# Nanobody design against a 3-hydroxyacyl-CoA dehydrogenase domain protein

The target, a 3-hydroxyacyl-CoA dehydrogenase C-terminal domain-containing protein from leotiomyceta, possibly one domain of it: MGSGQTKPEILSRLMEETRNHGFMPFQVHRTSTGYIYNRIWAAIKRETLLTLAEGVASPEEIDSIFKDVLKTPKGPCEQMDVVGLDVVLDIEQHYADVRQGIPEEPRALLRKMVAQGKLGVKSGSGFYEYAESSKPVD

The starting binder, a nanobody numbered sequentially along its chain: QVQLVEYGGGSVQAGGYLRLSCVASGSVSGIGWNGWYRQAPGKERELVASIVIFGYKKYADSVKGRFTISRDNAKNTVYLQMNSLKPEDTAVYYCAAISVSERIELYWGQGTQVTVSS

Predicted complex (target, then binder):
Amino acid sequence: MGSGQTKPEILSRLMEETRNHGFMPFQVHRTSTGYIYNRIWAAIKRETLLTLAEGVASPEEIDSIFKDVLKTPKGPCEQMDVVGLDVVLDIEQHYADVRQGIPEEPRALLRKMVAQGKLGVKSGSGFYEYAESSKPVD
Amino acid sequence: QVQLVEYGGGSVQAGGYLRLSCVASGSVSGIGWNGWYRQAPGKERELVASIVIFGYKKYADSVKGRFTISRDNAKNTVYLQMNSLKPEDTAVYYCAAISVSERIELYWGQGTQVTVSS
């Protein structure tokens, strides 16, 4: 074994790539950070969808509360529209497949919206209506 | 403002491969979603691959197993690796991004032609 540098160089490259992706330079924390964020946001989205399905509030009301009270840059309905409602549905279905106690109503609401073609920003419509800022040449 | 430029289009024989890249500039820190669309003559534009900021990827059924989307945040570049190309993949390919900075907006590149001959 001619090189004691191989292991330190590999670690240095992984830490550099982690910084380049906007995470702290810990070997496994990029994946762990994404998992932690996604898991907590999935729970917030689930309760948001339940609140909507029960007729308790509108998307505008929910997002305004998050922005005004919690000082988030965007609320959960806006973020679901960025991610895409079909993607949110896929993720929620994965949770329902592996956990007991995941209510059906969030997925039912999402399925209805997806069937209407409301996929979020990428389709021009989701919880909100979106205009394009630029268009490809026709 | 976000500007997107596609690179890597061209002509290739069926069964071949191409790698498209989409370089973003401007207010890139607010990009939360990237996608590749394609439009063949006389067809509607379709989303073929997308990626969100924490890596969840989604593909159209017609390209699953053949196309791979990836993102290099340091270069503000999104890639589409297209393998096992078929004549029906012939289209103009557009990259797109959703910015969440001040207003949630969808931005488009100008497109790059991909032609797959039999």

The site centres on a helical surface of the target, where nonpolar Val82, Val83, Val87 and Val121 lie among charged Glu78, Asp86, Asp90 and Lys122. Target loops add Lys74 and the stretch around Ser133 and Pro136. Every structure and binding effect described here is computed rather than measured.

Each trial alters the template, meaning the best design so far, initially the starting binder.

## Trial 1

Q: The binder's Lys58, in CDR2, forms salt bridges with target Asp86 and Asp90 and lies against Val87. What does Lys58 to Ser do?

A: The replacement is predicted to be tolerated, and the template stays. Serine only grazes Val87 and loses both bridges. The pose shifts, and new contacts may compensate: binder Arg45 meets target Pro136, and binder Glu105 hydrogen-bonds to target Ser133.

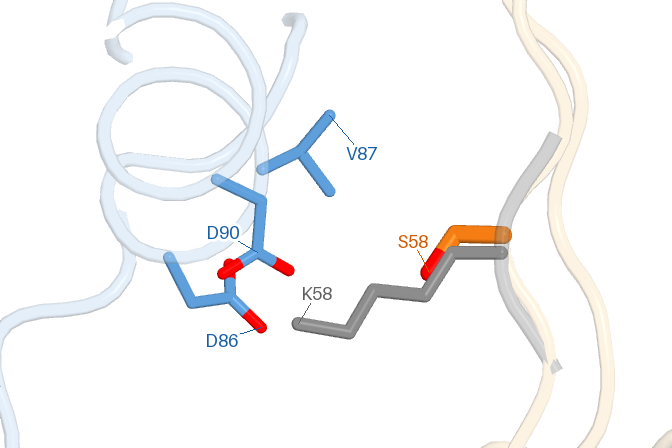
Lys58 to Ser near Asp86, Val87 and Asp90, with the old side chain gray, the new one orange and target residues blue. The close-ups each come from a single predicted structure, whose polar contacts are dashed; the discussion ignores those that don't recur across predictions.

## Trial 2

Q: Phe54 in CDR2 rests on target Gly34 and Tyr37, Lys58 pairs with target Asp86 and Asp90, and Ser101 in CDR3 brushes target Lys74. How do Phe54 to Trp, Lys58 to Arg and Ser101 to Asn fare together?

A: Computed binding goes down, so none is kept. In a shifted pose, Trp54 retains Tyr37, and Asn101 makes a backbone hydrogen bond with Lys74. Arg58 keeps both bridges but approaches target Lys122. Repulsion there may contribute, though no single replacement can be blamed.

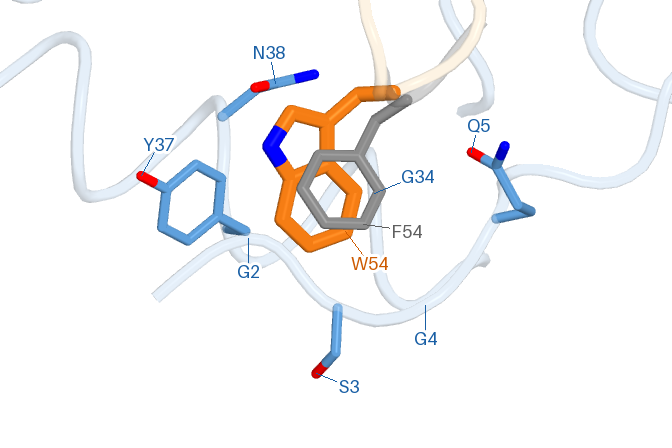
Phe54 to Trp near target Gly34, Tyr37 and Asn38, with the old binder laid onto the new pose.

## Trial 3

Q: Ile98 in CDR3 nestles against target Val82 and Val121. What follows from Ile98 to Leu?

A: A large predicted loss rules it out. No reliable pose emerges, so the new contacts are unknown. Leucine is equally nonpolar but branches farther from the backbone, which suggests that this spot depends on shape.

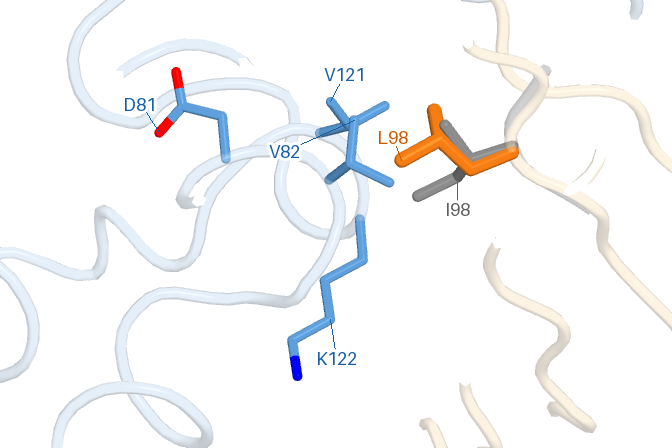
Ile98 to Leu near target Val82 and Val121, laid onto the earlier design's pose.

## Trial 4

Q: The ring of Phe54 covers target Gly34 and Tyr37. What is the effect of Phe54 to Glu?

A: It is predicted to weaken binding greatly and is discarded. The complex cannot be modelled with confidence. A carboxylate prefers water and is probably a poor substitute for a ring on this uncharged patch.

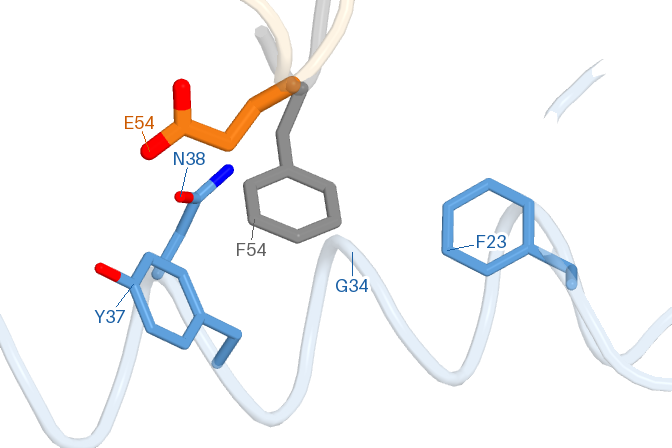
Phe54 to Glu near target Gly34 and Tyr37, laid onto the earlier design's pose.

## Trial 5

Q: Tyr107 in CDR3 leans on target Ser133. What happens with Tyr107 to Phe?

A: Computed binding hardly moves, and the template keeps tyrosine. Phenylalanine only skims Ser133, so the hydroxyl seems to contribute little.

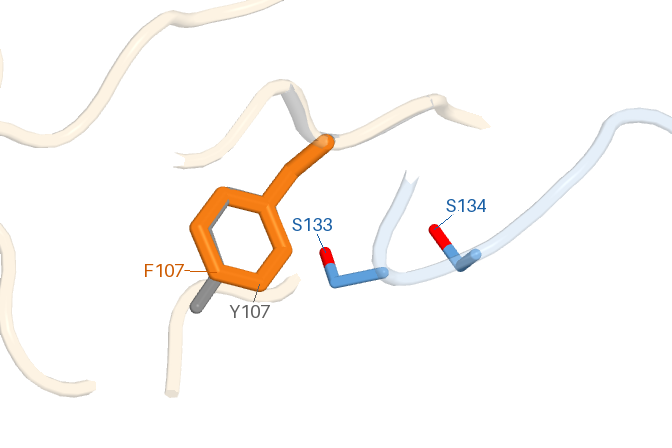
Tyr107 to Phe beside target Ser133 and Ser134.

## Trial 6

Q: In CDR3, Ile98 contacts target Val82 and Val121, Ile104 contacts both plus Lys74, Glu78 and Tyr130, and Leu106 hydrogen-bonds through its backbone to target Ser133. What comes of Ile98 to Leu, Ile104 to Asn and Leu106 to Tyr?

A: The set is predicted to be severely damaging and is dropped. It yields no trustworthy pose. Leu98 alone had the same effect, so the other two cannot be judged, although polar asparagine would seem ill suited to the target's valines.

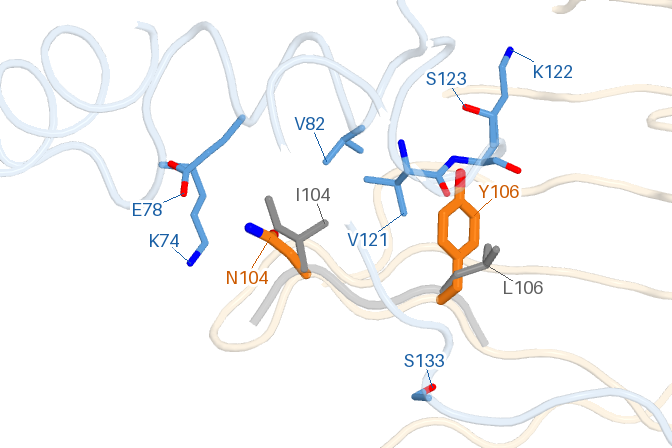
Ile104 to Asn and Leu106 to Tyr near target Val82, Val121 and Ser133, laid onto the earlier design's pose.

## Trial 7

Q: Glu105 in CDR3 sits against target Ser133. What does reversing its charge, Glu105 to Arg, do?

A: This is predicted to boost binding, and Arg105 enters the template. The pose shifts, but arginine still rests on Ser133, so the contacts do not explain the gain. A positive charge might suit a target tail that includes Glu132 and Asp138.

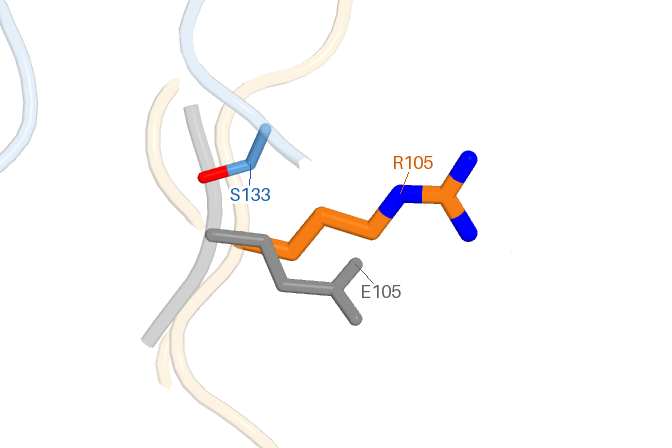
Glu105 to Arg beside target Ser133.

## Trial 8

Q: Gly32 in CDR1 has only slight contact with target Val82. How does Gly32 to Glu fare?

A: Computed binding goes up, and Glu32 is carried forward. It lightly touches target Lys74, Gln79 and Val82 in a shifted pose, while binder Glu102 loses its backbone hydrogen bond to Lys74. Attraction between the new acid and that lysine is a plausible reason.

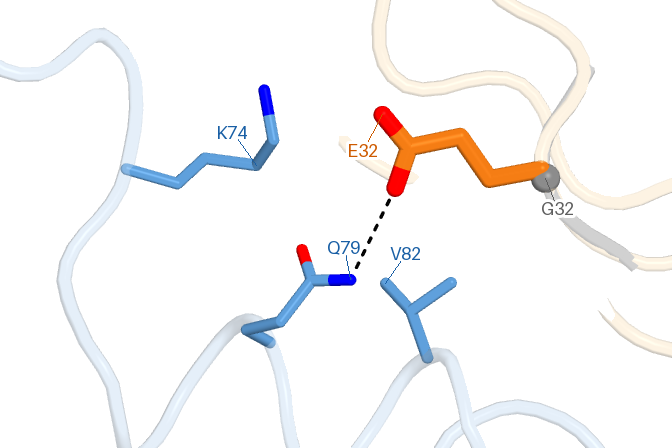
Gly32 to Glu near target Lys74, Gln79 and Val82.

## Trial 9

Q: Ile51 in CDR2 makes no consistent contact with the target. What follows from Ile51 to Phe?

A: Predicted binding is about the same, and the template stands. Phenylalanine finds no lasting partner either, probably because this position faces away from the interface.

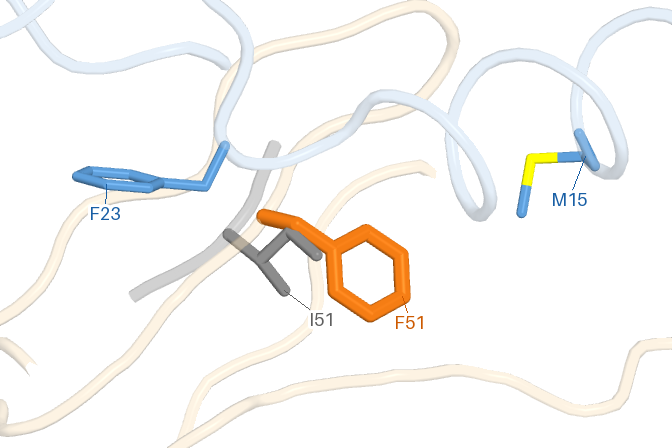
Ile51 to Phe, shown with target Met15 and Phe23.

## Trial 10

Q: Gly55 in CDR2 grazes target Gly22 and Phe23. What is the effect of Gly55 to Asp?

A: It is predicted to be tolerated but is not adopted. The pose shifts and aspartate has no regular contact with the target, so glycine's faint contacts appear dispensable.

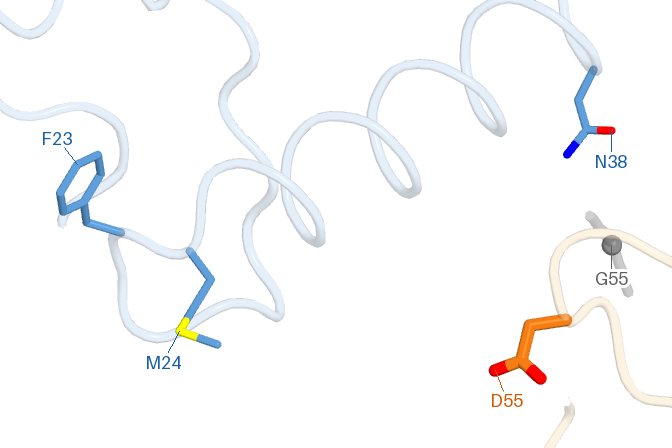
Gly55 to Asp near target Phe23, Met24 and Asn38.

## Trial 11

Q: With Gly55 still brushing target Gly22 and Phe23, what does Gly55 to Ser do?

A: There is no clear predicted gain or loss, so glycine remains. Serine's small polar side chain engages nothing consistently and may simply face water.

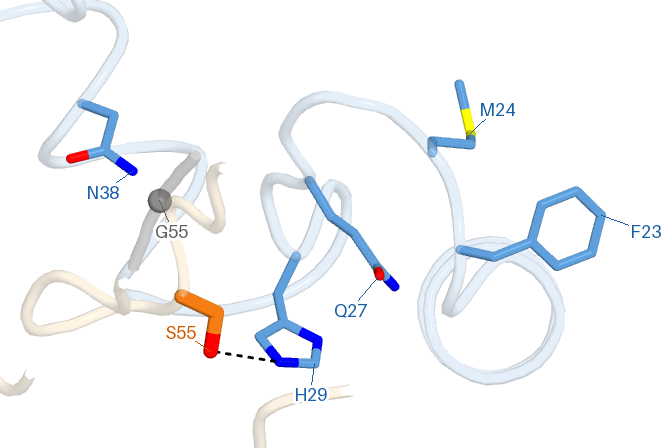
Gly55 to Ser near target Phe23, Met24 and Asn38.

## Trial 12

Q: Val52 in CDR2 lies against target Val83. What happens with Val52 to Ile?

A: Computed binding holds level, leaving the template unchanged. Isoleucine keeps the same nonpolar contact with Val83, and its extra carbon apparently fits without adding much.

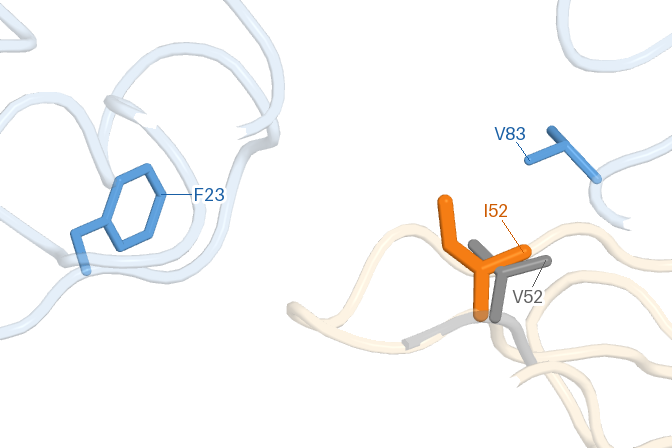
Val52 to Ile near target Phe23 and Val83.

## Trial 13

Q: Tyr56 in CDR2 rests on target Val87. In CDR3, Val100 now meets target Lys74, and Ile104 meets target Glu78, Val82, Val121 and Tyr130. How do Tyr56 to Phe, Val100 to Tyr and Ile104 to Val fare?

A: Together they are predicted to diminish binding sharply, and all are rejected. Phe56 trades Val87 for target Met24, Phe26 and Ile91. Tyr100 spreads over Lys74, Glu78 and Val82, while the shorter Val104 loses Val82. A poorer fit on the target's valines may be responsible, but the three effects cannot be separated.

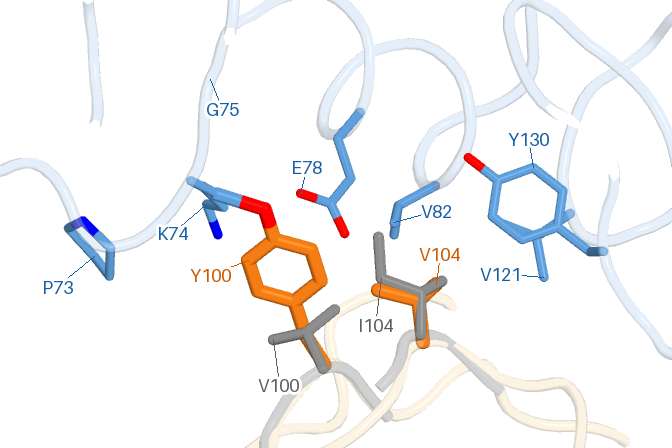
Ile104 to Val and Val100 to Tyr near target Lys74, Glu78, Val82, Val121 and Tyr130.

## Trial 14

Q: Gly55 lightly touches target Gly22 and Phe23. What comes of Gly55 to Asn?

A: Predicted binding is essentially unchanged, as is the template. Like aspartate and serine, asparagine forms no stable contact, suggesting room for a short polar group but little use for one.

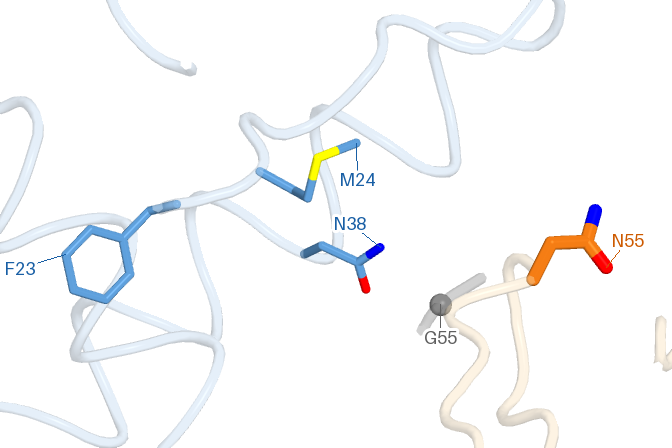
Gly55 to Asn near target Phe23, Met24 and Asn38.

## Trial 15

Q: At the same spot beside target Gly22 and Phe23, what does Gly55 to Arg do?

A: The result is a predicted loss, and glycine stays. The pose shifts, with Arg55 just reaching target Thr31 and binder Arg105 settling against target Glu132. These contacts offer no clear cause. Since shorter side chains are tolerated, arginine's length or positive charge may be at fault.

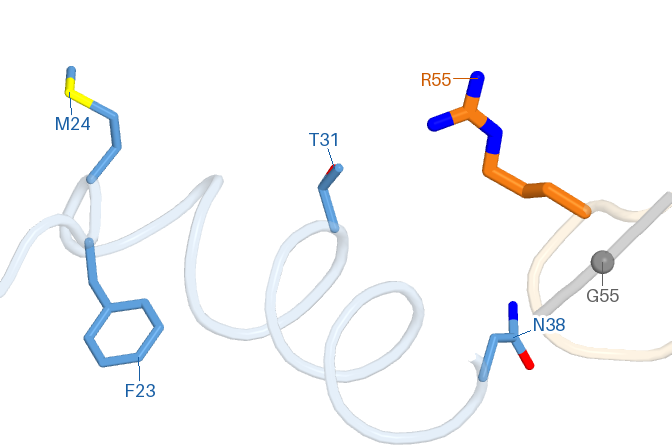
Gly55 to Arg near target Phe23, Met24, Thr31 and Asn38.

## Trial 16

Q: In CDR2, Ser50 and Ile53 have no regular target partners, while Val52 contacts target Val83. What follows from Ser50 to Asp, Val52 to Leu and Ile53 to Glu?

A: The trio is predicted to strengthen binding and joins the template. Asp50 forms a salt bridge with target Lys122, Leu52 stays on Val83, and Glu53 has no consistent partner. The pose shifts, taking binder Phe54 off target Gly34. The new charge pair is the likeliest reason, though no variant tests it alone.

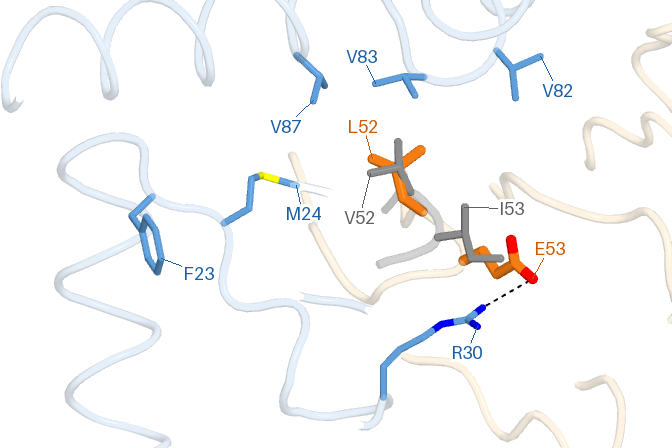
Val52 to Leu and Ile53 to Glu near target Phe23, Arg30, Val83 and Val87.

## Trial 17

Q: Phe54 now lies against target Phe26 and Tyr37. What is the effect of Phe54 to Tyr?

A: The replacement is predicted to be tolerated, and phenylalanine is retained. In a shifted pose, tyrosine only skims target Asn38 and Ile91. Binder Lys58 loses its bridge to target Asp86, but binder Ile104 gains contact with target Lys74, which may offset the losses.

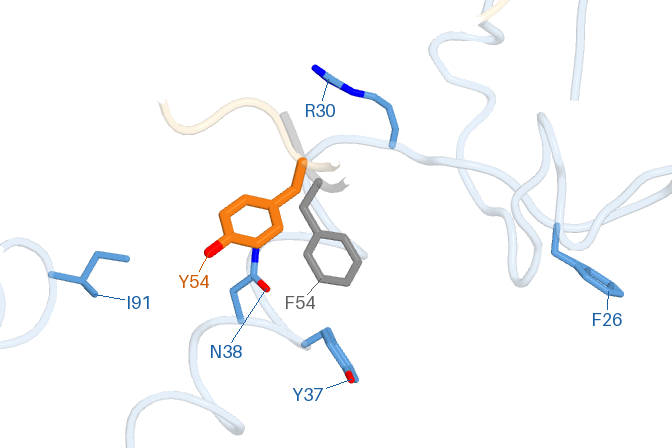
Phe54 to Tyr near target Phe26, Tyr37, Asn38 and Ile91.

## Trial 18

Q: The ring of Tyr56 covers target Val87. What happens with Tyr56 to Gly?

A: Computed binding goes down steeply, so tyrosine stays. Glycine merely brushes target Phe26, and new contacts from binder Arg105, Leu106 and Trp108 to target Glu132 do not make up for it. Removing the ring probably uncovers Val87 and may loosen CDR2.

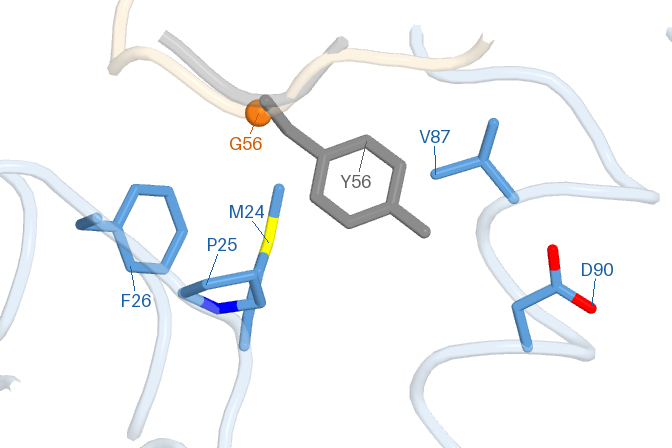
Tyr56 to Gly near target Phe26, Val87 and Asp90.

## What this target wants

The best design comes from trial 16 and carries Glu105 to Arg, Gly32 to Glu, Ser50 to Asp, Val52 to Leu and Ile53 to Glu. Its interface is modelled with confidence, and it is a large predicted gain over the start.

Its sequence: QVQLVEYGGGSVQAGGYLRLSCVASGSVSGIEWNGWYRQAPGKERELVADILEFGYKKYADSVKGRFTISRDNAKNTVYLQMNSLKPEDTAVYYCAAISVSERIRLYWGQGTQVTVSS

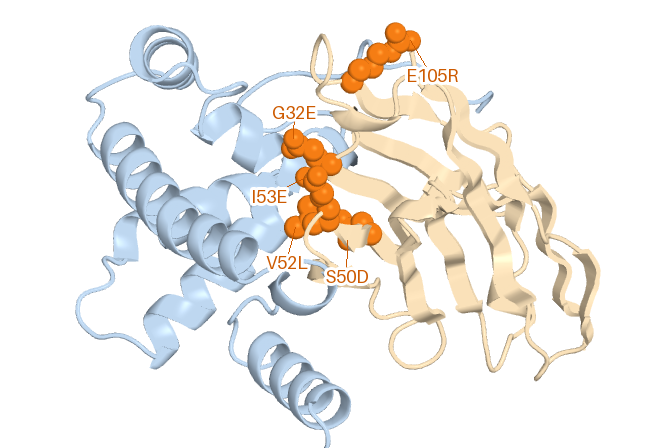
The whole final complex, with the target pale blue, the binder pale orange and side chains that differ from the start as orange spheres.

The predictions favor close nonpolar coverage of the target's valines: binder Ile98 and Ile104 on Val82 and Val121, Leu52 or a similar aliphatic residue on Val83, and Tyr56 on Val87. Position 54, beside target Phe26 and Tyr37, suits phenylalanine or tyrosine. The binder's framework also contributes, with Tyr37 and Leu47 at target Lys122, and Tyr94 and Trp108 at target Pro136.

Around this core, they favor acids facing the target's lysines: in the final model, binder Glu32 forms a salt bridge with Lys74, as Asp50 does with Lys122. Arginine is preferred to glutamate at binder position 105, where it ends up hydrogen-bonded to target Ser134. Binder Lys58 pairs with target Asp86 and Asp90, yet serine is tolerated there, and the replacements tried at 51 and 107 matter little.

The predictions argue against leucine at binder position 98, glutamate at 54, glycine at 56 and arginine at 55. Shortening Ile104 or making it polar also looks risky, although both were tried only alongside other replacements.